Scientist: The target is a HicB-like antitoxin domain protein from Clostridium, and the binder is an 84-residue minibinder.

The target sequence is MLKDTYNYPMIFTYSEDEVKIRAVDFEECYSFVEKEKDAVEYAMEILSRTIISYESKKIELPSSTQIFKIELKDNEKLLYLNVWMPYFRGRVKDTYVKKTLTIPSWLDILAKNHNINFSSVLVKALKKELNIEK

The starting binder is GTGGIKAAIKKYEKKKKKAKKGDKKDDEKLEELTDEVIAALIAAPSDEAFNILLDFLGMQQVILPKKSLQAINKSRAEYDAANQ

Here is the predicted structure of the unmutated complex.
């Protein structure tokens, strides 16, 4: 039976130019951001997507690591996240949203002359920035 | 037992509700209130208080530095040793 709410620890590892975000309980669940203020949103996205992947494959989710078993390095901080899954499960449906964007006019002209699909390029670029490969 | 931590959380939630933008001064005040929640746990670190803390941290998306985690875990270890 699927649960609606999960709570998992995330660790932020700070280096000079970036913050690595990783889930303690999901080895494949990590990403990188430049600014700490973006890290929480990205952490929520990668954790929810990982949980959805496990649910879709019918793989049992690991137990959340207890706080007293977590040790941090000097350049690390801890974030526990409550994830409400009905919201994220709804987002995996084929639902697209419109976005109004501004780009340089010279780039617009070149892209149109090359028959570039703006939406497809944007989705691919966003997936790359979020470390989502497909 | 858990009235201190619940009161501290209420104070945090009231202040966060009033903070409409990510103003730097509002972030500093919320950090101080987070320290109050942690202090309330440390004063009475029961299993119920820990569950309340974990829910608070996850719901409010609180980022804990290493020192805060160490203080929480030290307090729990001392409590467990005293109640063997």
């Amino acid at each position: 039976m699927l649960k609606d709410t999960y709570n998992y620890p995330m660790i932020f590892t700070y280096s000079e130019d970036e913050v690595k975000i990783r889930a303690v309980d999901f080895e494949e669940c990590y990403s990188f951001v430049e600014k700490e203020k973006d890290a929480v949103e990205y952490a929520m996205e990668i954790l929810s997507r990982t949980i959805i992947s496990y649910e879709s494959k019918k793989i049992e989710l690991p137990s959340s690591t207890q706080i007293f078993k977590i040790e941090l390095k000097d350049n690390e901080k801890l974030l526990y996240l409550n994830v409400w899954m009905p919201y994220f499960r709804g987002r995996v449906k084929d639902t697209y949203v419109k976005k109004t964007l501004t780009i340089p006019s010279w780039l617009d002209i070149l892209a149109k002359n090359h028959n570039i699909n703006f939406s497809s390029v944007l989705v691919k670029a966003l997936k790359k920035e979020l470390n989502i490969e497909k | 037992g858990t009235g201190g931590i619940k009161a501290a959380i209420k104070k945090y939630e009231k202040k966060k509700k009033k903070a409409k933008k990510g103003d730097k001064k509002d972030d500093e005040k919320l950090e101080e209130l987070t320290d109050e929640v942690i202090a309330a746990l440390i004063a009475a670190p029961s299993d119920e208080a820990f569950n309340i803390l974990l829910d608070f941290l996850g719901m409010q998306q609180v980022i804990l530095p290493k020192k805060s985690l160490q203080a929480i875990n030290k307090s729990r270890a001392e409590y467990d040793a005293a109640n063997q």

Where do they meet?

Colleague: At a patch of target strands, helices and a loop, largely from Ile67 to Asn82, with Phe12 and Val40 also contributing. All the structures and binding outcomes here are computed predictions, not measurements.

Scientist: I'll compare each mutant with the parent, the best binder so far. Does Leu64His bind less well?

Colleague: Yes, far less well, by prediction. The binder's Leu64, in a loop, packs against target Leu78, and their backbones share a hydrogen bond. With histidine, no reliable complex emerges. A polar ring probably suits that greasy contact poorly.

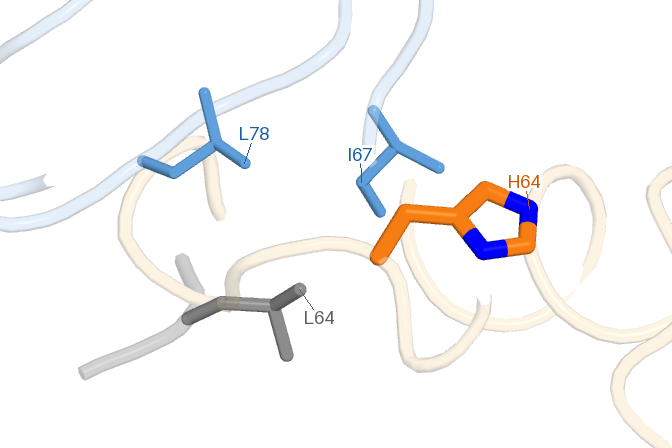
Leu64His overlaid on the parent's pose near target Ile67 and Leu78, with the old side chain gray, the new orange and target residues blue. Only one of the repeated predictions is pictured each time, with dashes for its possible hydrogen bonds; the text goes by what most predictions agree on, which may be fewer bonds.

Scientist: Which better describes Pro65Tyr, stronger or weaker?

Colleague: Much weaker in the prediction, with no dependable binding pose. This loop proline only grazes target Leu72 and Lys77, so its value may lie in holding the loop's shape.

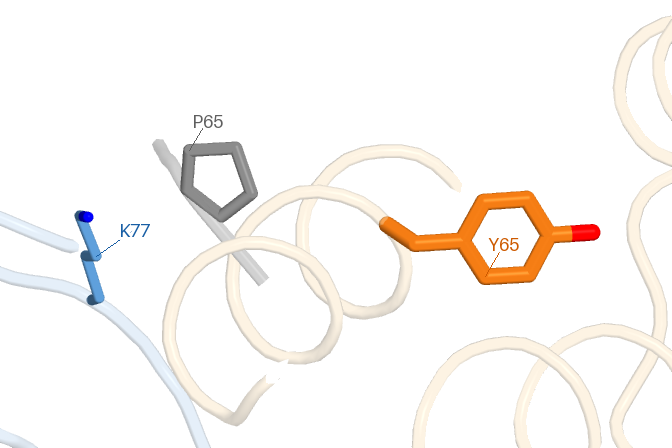
Pro65Tyr overlaid on the parent's pose, beside target Lys77.

Scientist: I'm tempted to drop Ile63Trp. Would I miss a better binder?

Colleague: No, drop it; predicted binding falls steeply. In the same loop, Ile63 nestles against target Phe12, Glu36, Val40 and Lys77. Tryptophan trades Glu36 for Leu79, and binder Arg76 picks up target Phe68. The large ring presumably fits less comfortably despite these new contacts.

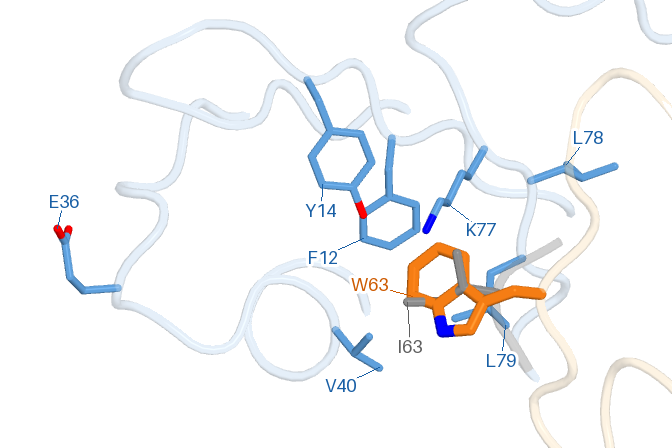
Ile63Trp among target Phe12, Glu36, Val40, Lys77 and Leu79.

Scientist: Does Leu64Ile bind less well than the parent?

Colleague: No, it's predicted to bind about as well. Isoleucine keeps the packing and backbone hydrogen bond with target Leu78, and binder Arg76 again reaches target Phe68. Similar size and hydrophobicity seem sufficient. With no gain, leucine stays.

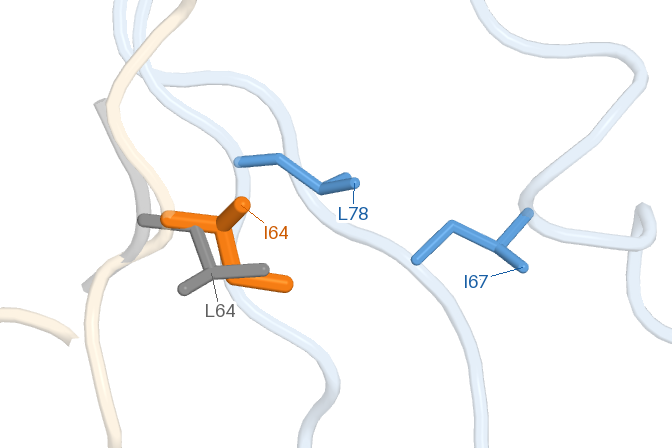
Leu64Ile beside target Ile67 and Leu78.

Scientist: Is Leu64Glu a stronger binder or a weaker one?

Colleague: A far weaker one, computationally, and its placement is uncertain. Putting a charge where leucine meets target Leu78 is probably costly, since glutamate prefers to stay in water.

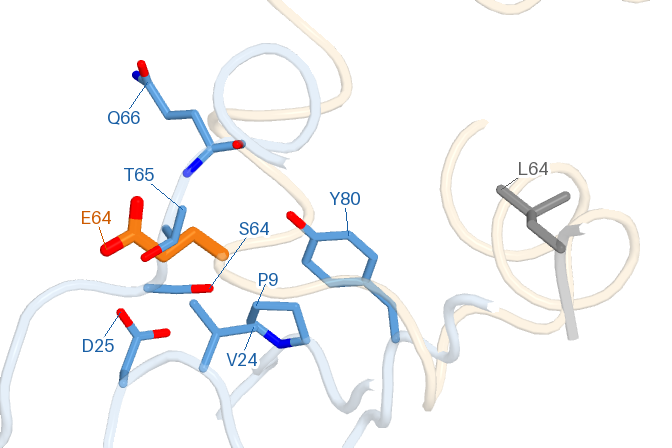
Leu64Glu overlaid on the parent's pose, with target Pro9, Val24, Gln66 and Tyr80.

Scientist: Would skipping Asp55Asn cost me a better binder?

Colleague: No, binding is expected to decline. This change removes a negative charge from the binder's third helix, but neither residue touches the target consistently, so the contacts don't explain the loss.

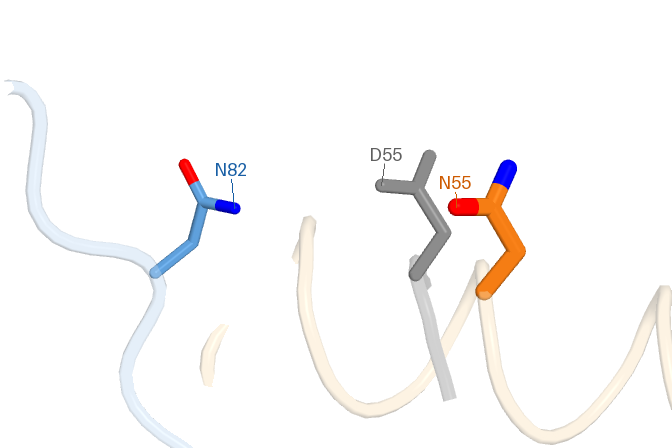
Asp55Asn with target Asn82.

Scientist: Does Leu64Pro weaken binding?

Colleague: Yes, sharply, in the prediction, which finds no convincing pose. Proline lacks a backbone amide hydrogen and restricts the chain, so it could upset both the hydrogen bonding and the packing with target Leu78.

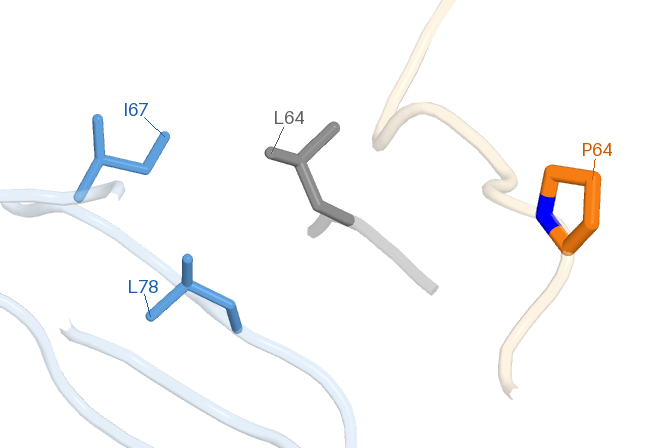
Leu64Pro overlaid on the parent's pose, near target Ile67 and Leu78.

Scientist: And Lys66Thr, stronger or weaker?

Colleague: Predicted to be much weaker, with no trustworthy pose. Lys66, in the binder's fourth helix, lies against target Leu72, hydrogen-bonds to its backbone and forms a salt bridge with target Asp74. Threonine is short and polar, but this mutant alone can't tell us which loss matters.

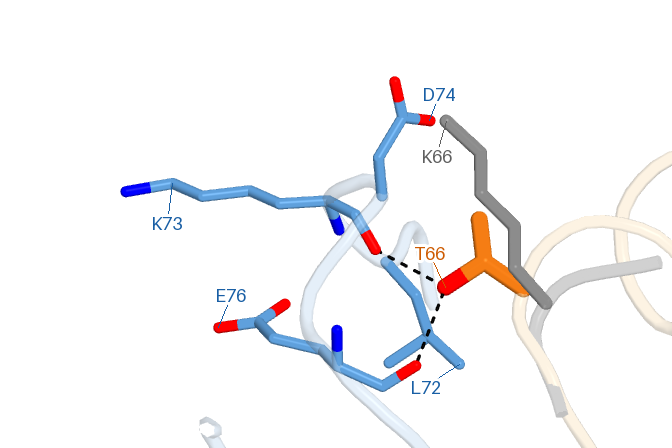
Lys66Thr near target Leu72, Lys73, Asp74 and Glu76.

Scientist: If I leave out Asn73Glu, am I missing an improvement?

Colleague: No, modelled binding drops a long way. Asn73, also in the fourth helix, rests on target Phe68 and hydrogen-bonds to the backbone of target Ile67. Glutamate keeps only the packing, probably because its side chain can't donate to a backbone carbonyl. New contacts from binder Phe50, Leu54 and Leu64 don't compensate.

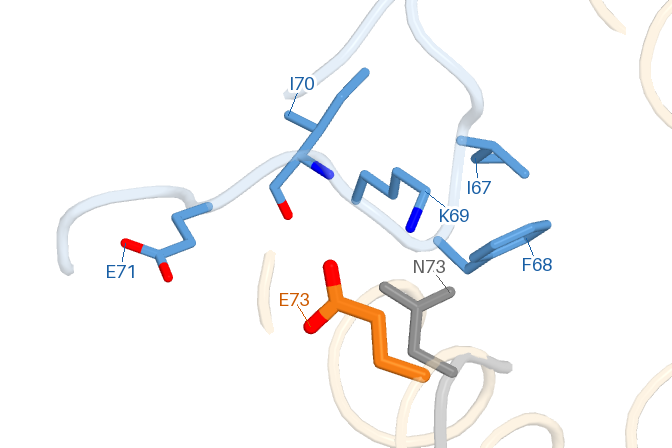
Asn73Glu beside target Ile67, Phe68 and Ile70.

Scientist: Does Leu54Phe bind less well?

Colleague: Yes, the prediction is weaker. Both side chains pack against target Ile67 from the third helix. The partner is unchanged, so I can only suspect that the rigid ring fits less neatly.

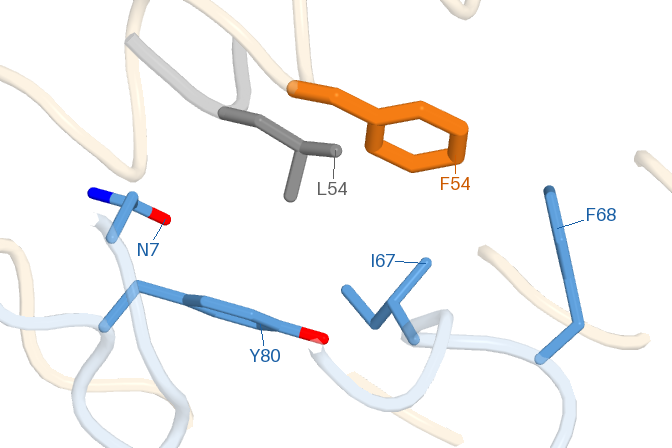
Leu54Phe with target Asn7, Ile67, Phe68 and Tyr80.

Scientist: Which way does Met59Tyr go?

Colleague: Toward weaker predicted binding. Met59, in the third helix, lies against target Asn82, whereas tyrosine hardly reaches it. Methionine's flexibility may let it settle where a ring can't. Binder Arg76 gains target Phe68 here too, without rescuing it.

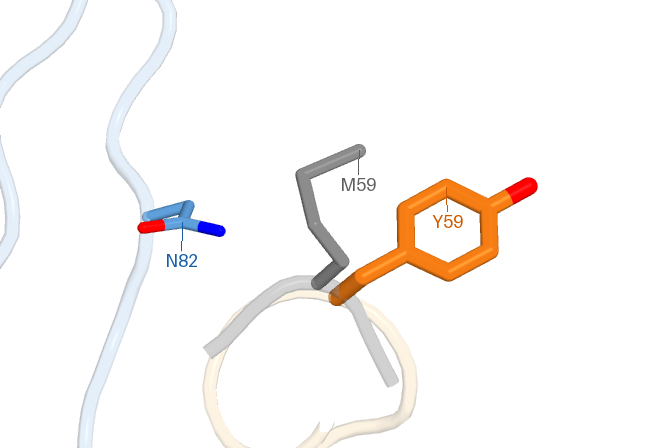
Met59Tyr beside target Asn82.

Scientist: I'm inclined to drop Lys66Val. Would I lose a better binder?

Colleague: No, it's expected to bind about the same, so lysine stays. Valine loses the salt bridge and hydrogen bond but still packs on target Leu72. Meanwhile, binder Phe50 and Arg76 gain target Phe68, and binder Asn73 bonds to the backbone of target Ile70. The charge therefore looks dispensable. Threonine is shaped like valine, so its poor showing may reflect a hydroxyl where nonpolar packing is needed.

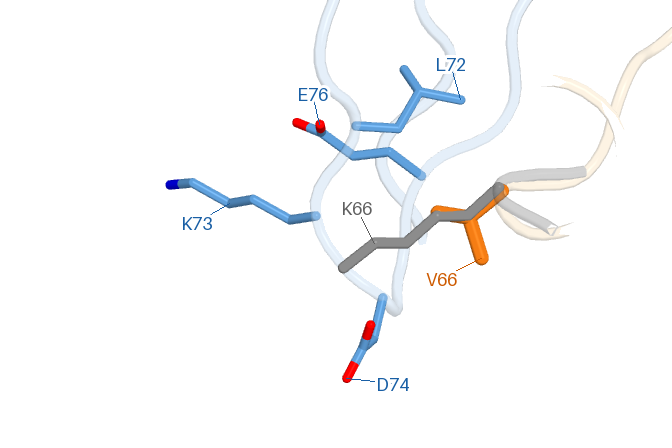
Lys66Val near target Leu72, Lys73, Asp74 and Glu76.

Scientist: Does Asp47Glu bind less well than the parent?

Colleague: No, it's predicted to bind better, and it becomes the new parent. Neither residue makes a lasting target contact from this spot in the third helix. Glutamate generally favors helices more than aspartate does, which might help, but the contacts offer no explanation.

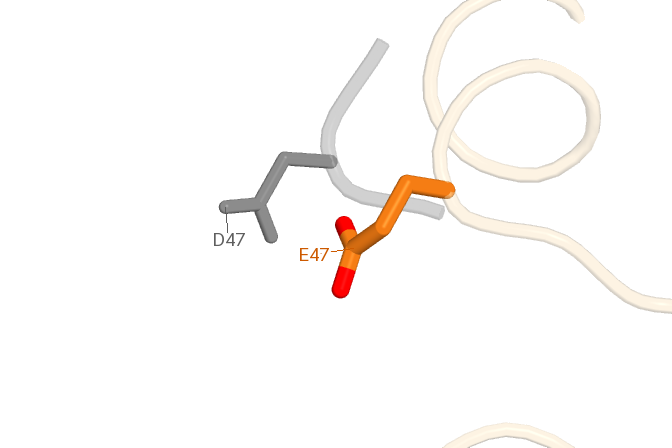
Asp47Glu, with no target residue close enough to draw.

Scientist: On that parent, is Leu64Phe stronger or weaker?

Colleague: Far weaker, as modelled. Phenylalanine retains the packing and backbone hydrogen bond with target Leu78, so no lost contact accounts for it. I infer that shape matters here as well as hydrophobicity.

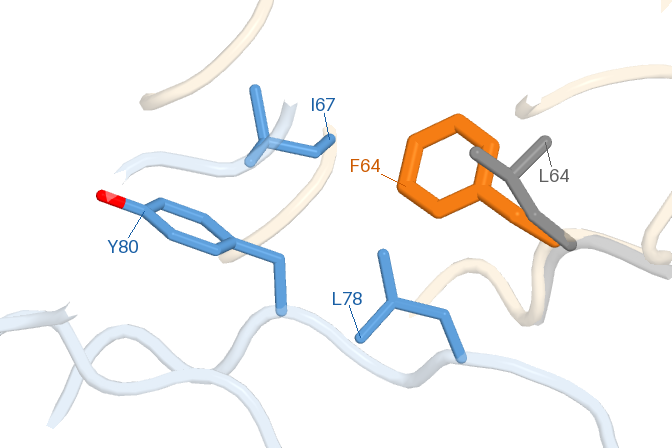
Leu64Phe among target Ile67, Leu78 and Tyr80.

Scientist: Would discarding Leu64Thr mean missing a better binder?

Colleague: No, predicted binding falls heavily, and no credible pose remains. Threonine branches like the tolerated isoleucine but is smaller and polar, so it probably covers target Leu78 poorly.

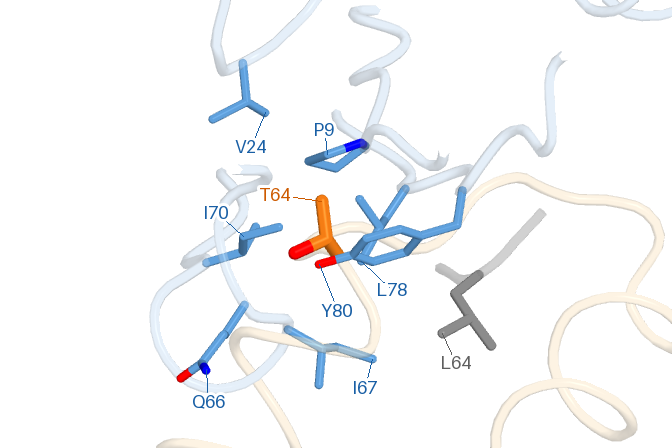
Leu64Thr overlaid on the parent's pose, with target Ile67, Ile70, Leu78 and Tyr80.

Scientist: Does Gly58Ser reduce binding?

Colleague: No, it's predicted to bind far better, so it joins Asp47Glu in the parent. Gly58, in the third helix, makes a backbone hydrogen bond to target Asn82. Serine instead packs against target Tyr80 and Asn82, perhaps filling a small gap and steadying the helix.

The effects spread. Binder Leu54 and Ile72 gain target Phe68, and binder Asn73 gains a backbone hydrogen bond to target Ile67 relative to the parent. Binder Lys66 loses its hydrogen bond to target Leu72, and binder Leu69 leaves target Ile67. The benefit may come partly from this reseating.

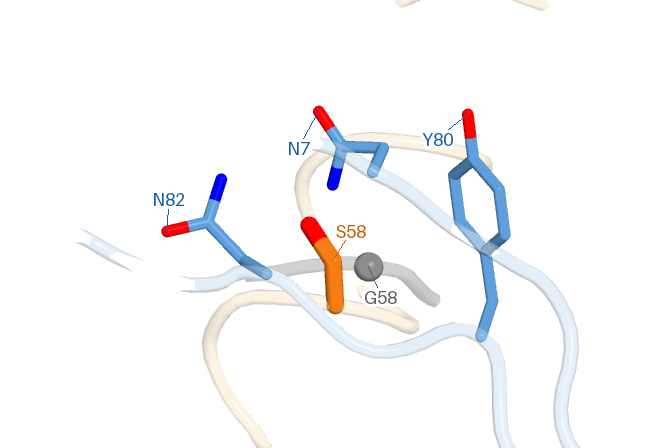
Gly58Ser beside target Asn7, Tyr80 and Asn82.

Scientist: With that serine in place, is Leu64Pro stronger or weaker?

Colleague: Again far weaker by prediction, with no well-defined complex. The improvements elsewhere apparently can't replace leucine's packing and backbone pairing with target Leu78.

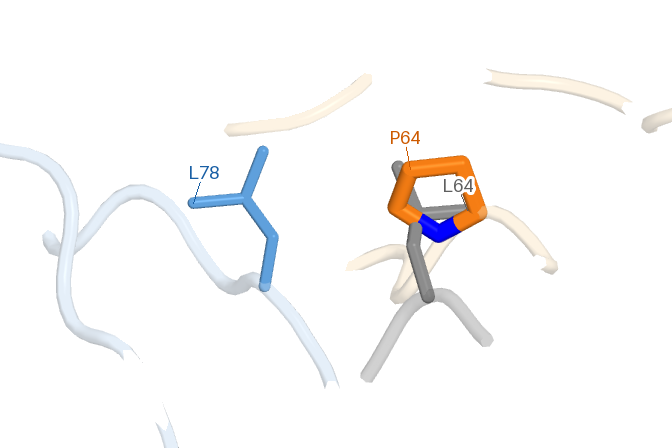
Leu64Pro beside target Leu78.

Scientist: I'm tempted to omit Arg76Lys. Would I miss a better binder?

Colleague: No, computed binding is about the same, and arginine stays. Both residues lie against target Phe68 from the fourth helix, suggesting that either long, positively charged side chain can cover the ring.

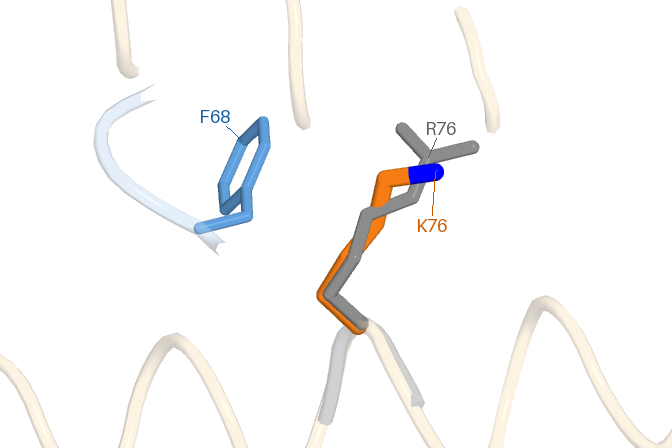
Arg76Lys beside target Phe68.

Scientist: So which design comes out best?

Colleague: Asp47Glu+Gly58Ser, predicted to bind far better than the starting design, with a confidently modelled interface.

Its sequence is GTGGIKAAIKKYEKKKKKAKKGDKKDDEKLEELTDEVIAALIAAPSEEAFNILLDFLSMQQVILPKKSLQAINKSRAEYDAANQ

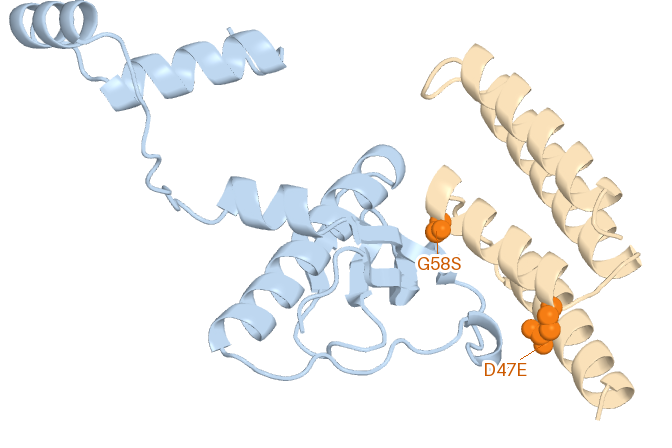
The final complex, with the target pale blue, the binder pale orange and the side chains that differ from the start as orange spheres.

Scientist: What does this target want from a binder?

Colleague: The predictions favor a closely fitted binder loop: isoleucine at 63 against target Phe12 and Val40, leucine or isoleucine at 64 pairing with target Leu78, and proline at 65.

In the binder's third helix, they favor serine at 58 against target Tyr80 and Asn82, leucine at 54, methionine at 59 and, for unclear reasons, glutamate at 47 and aspartate at 55. In the fourth, position 66 takes lysine or valine against target Leu72, and asparagine at 73 bonds to the target backbone. Binder Leu69 adds hydrophobic packing, while Phe50, Leu54, Ile72 and arginine or lysine at 76 gather around target Phe68.

They disfavor the aromatic replacements tried at binder positions 54, 59 and 63 through 65, polar residues or proline at 64, threonine at 66 and glutamate at 73.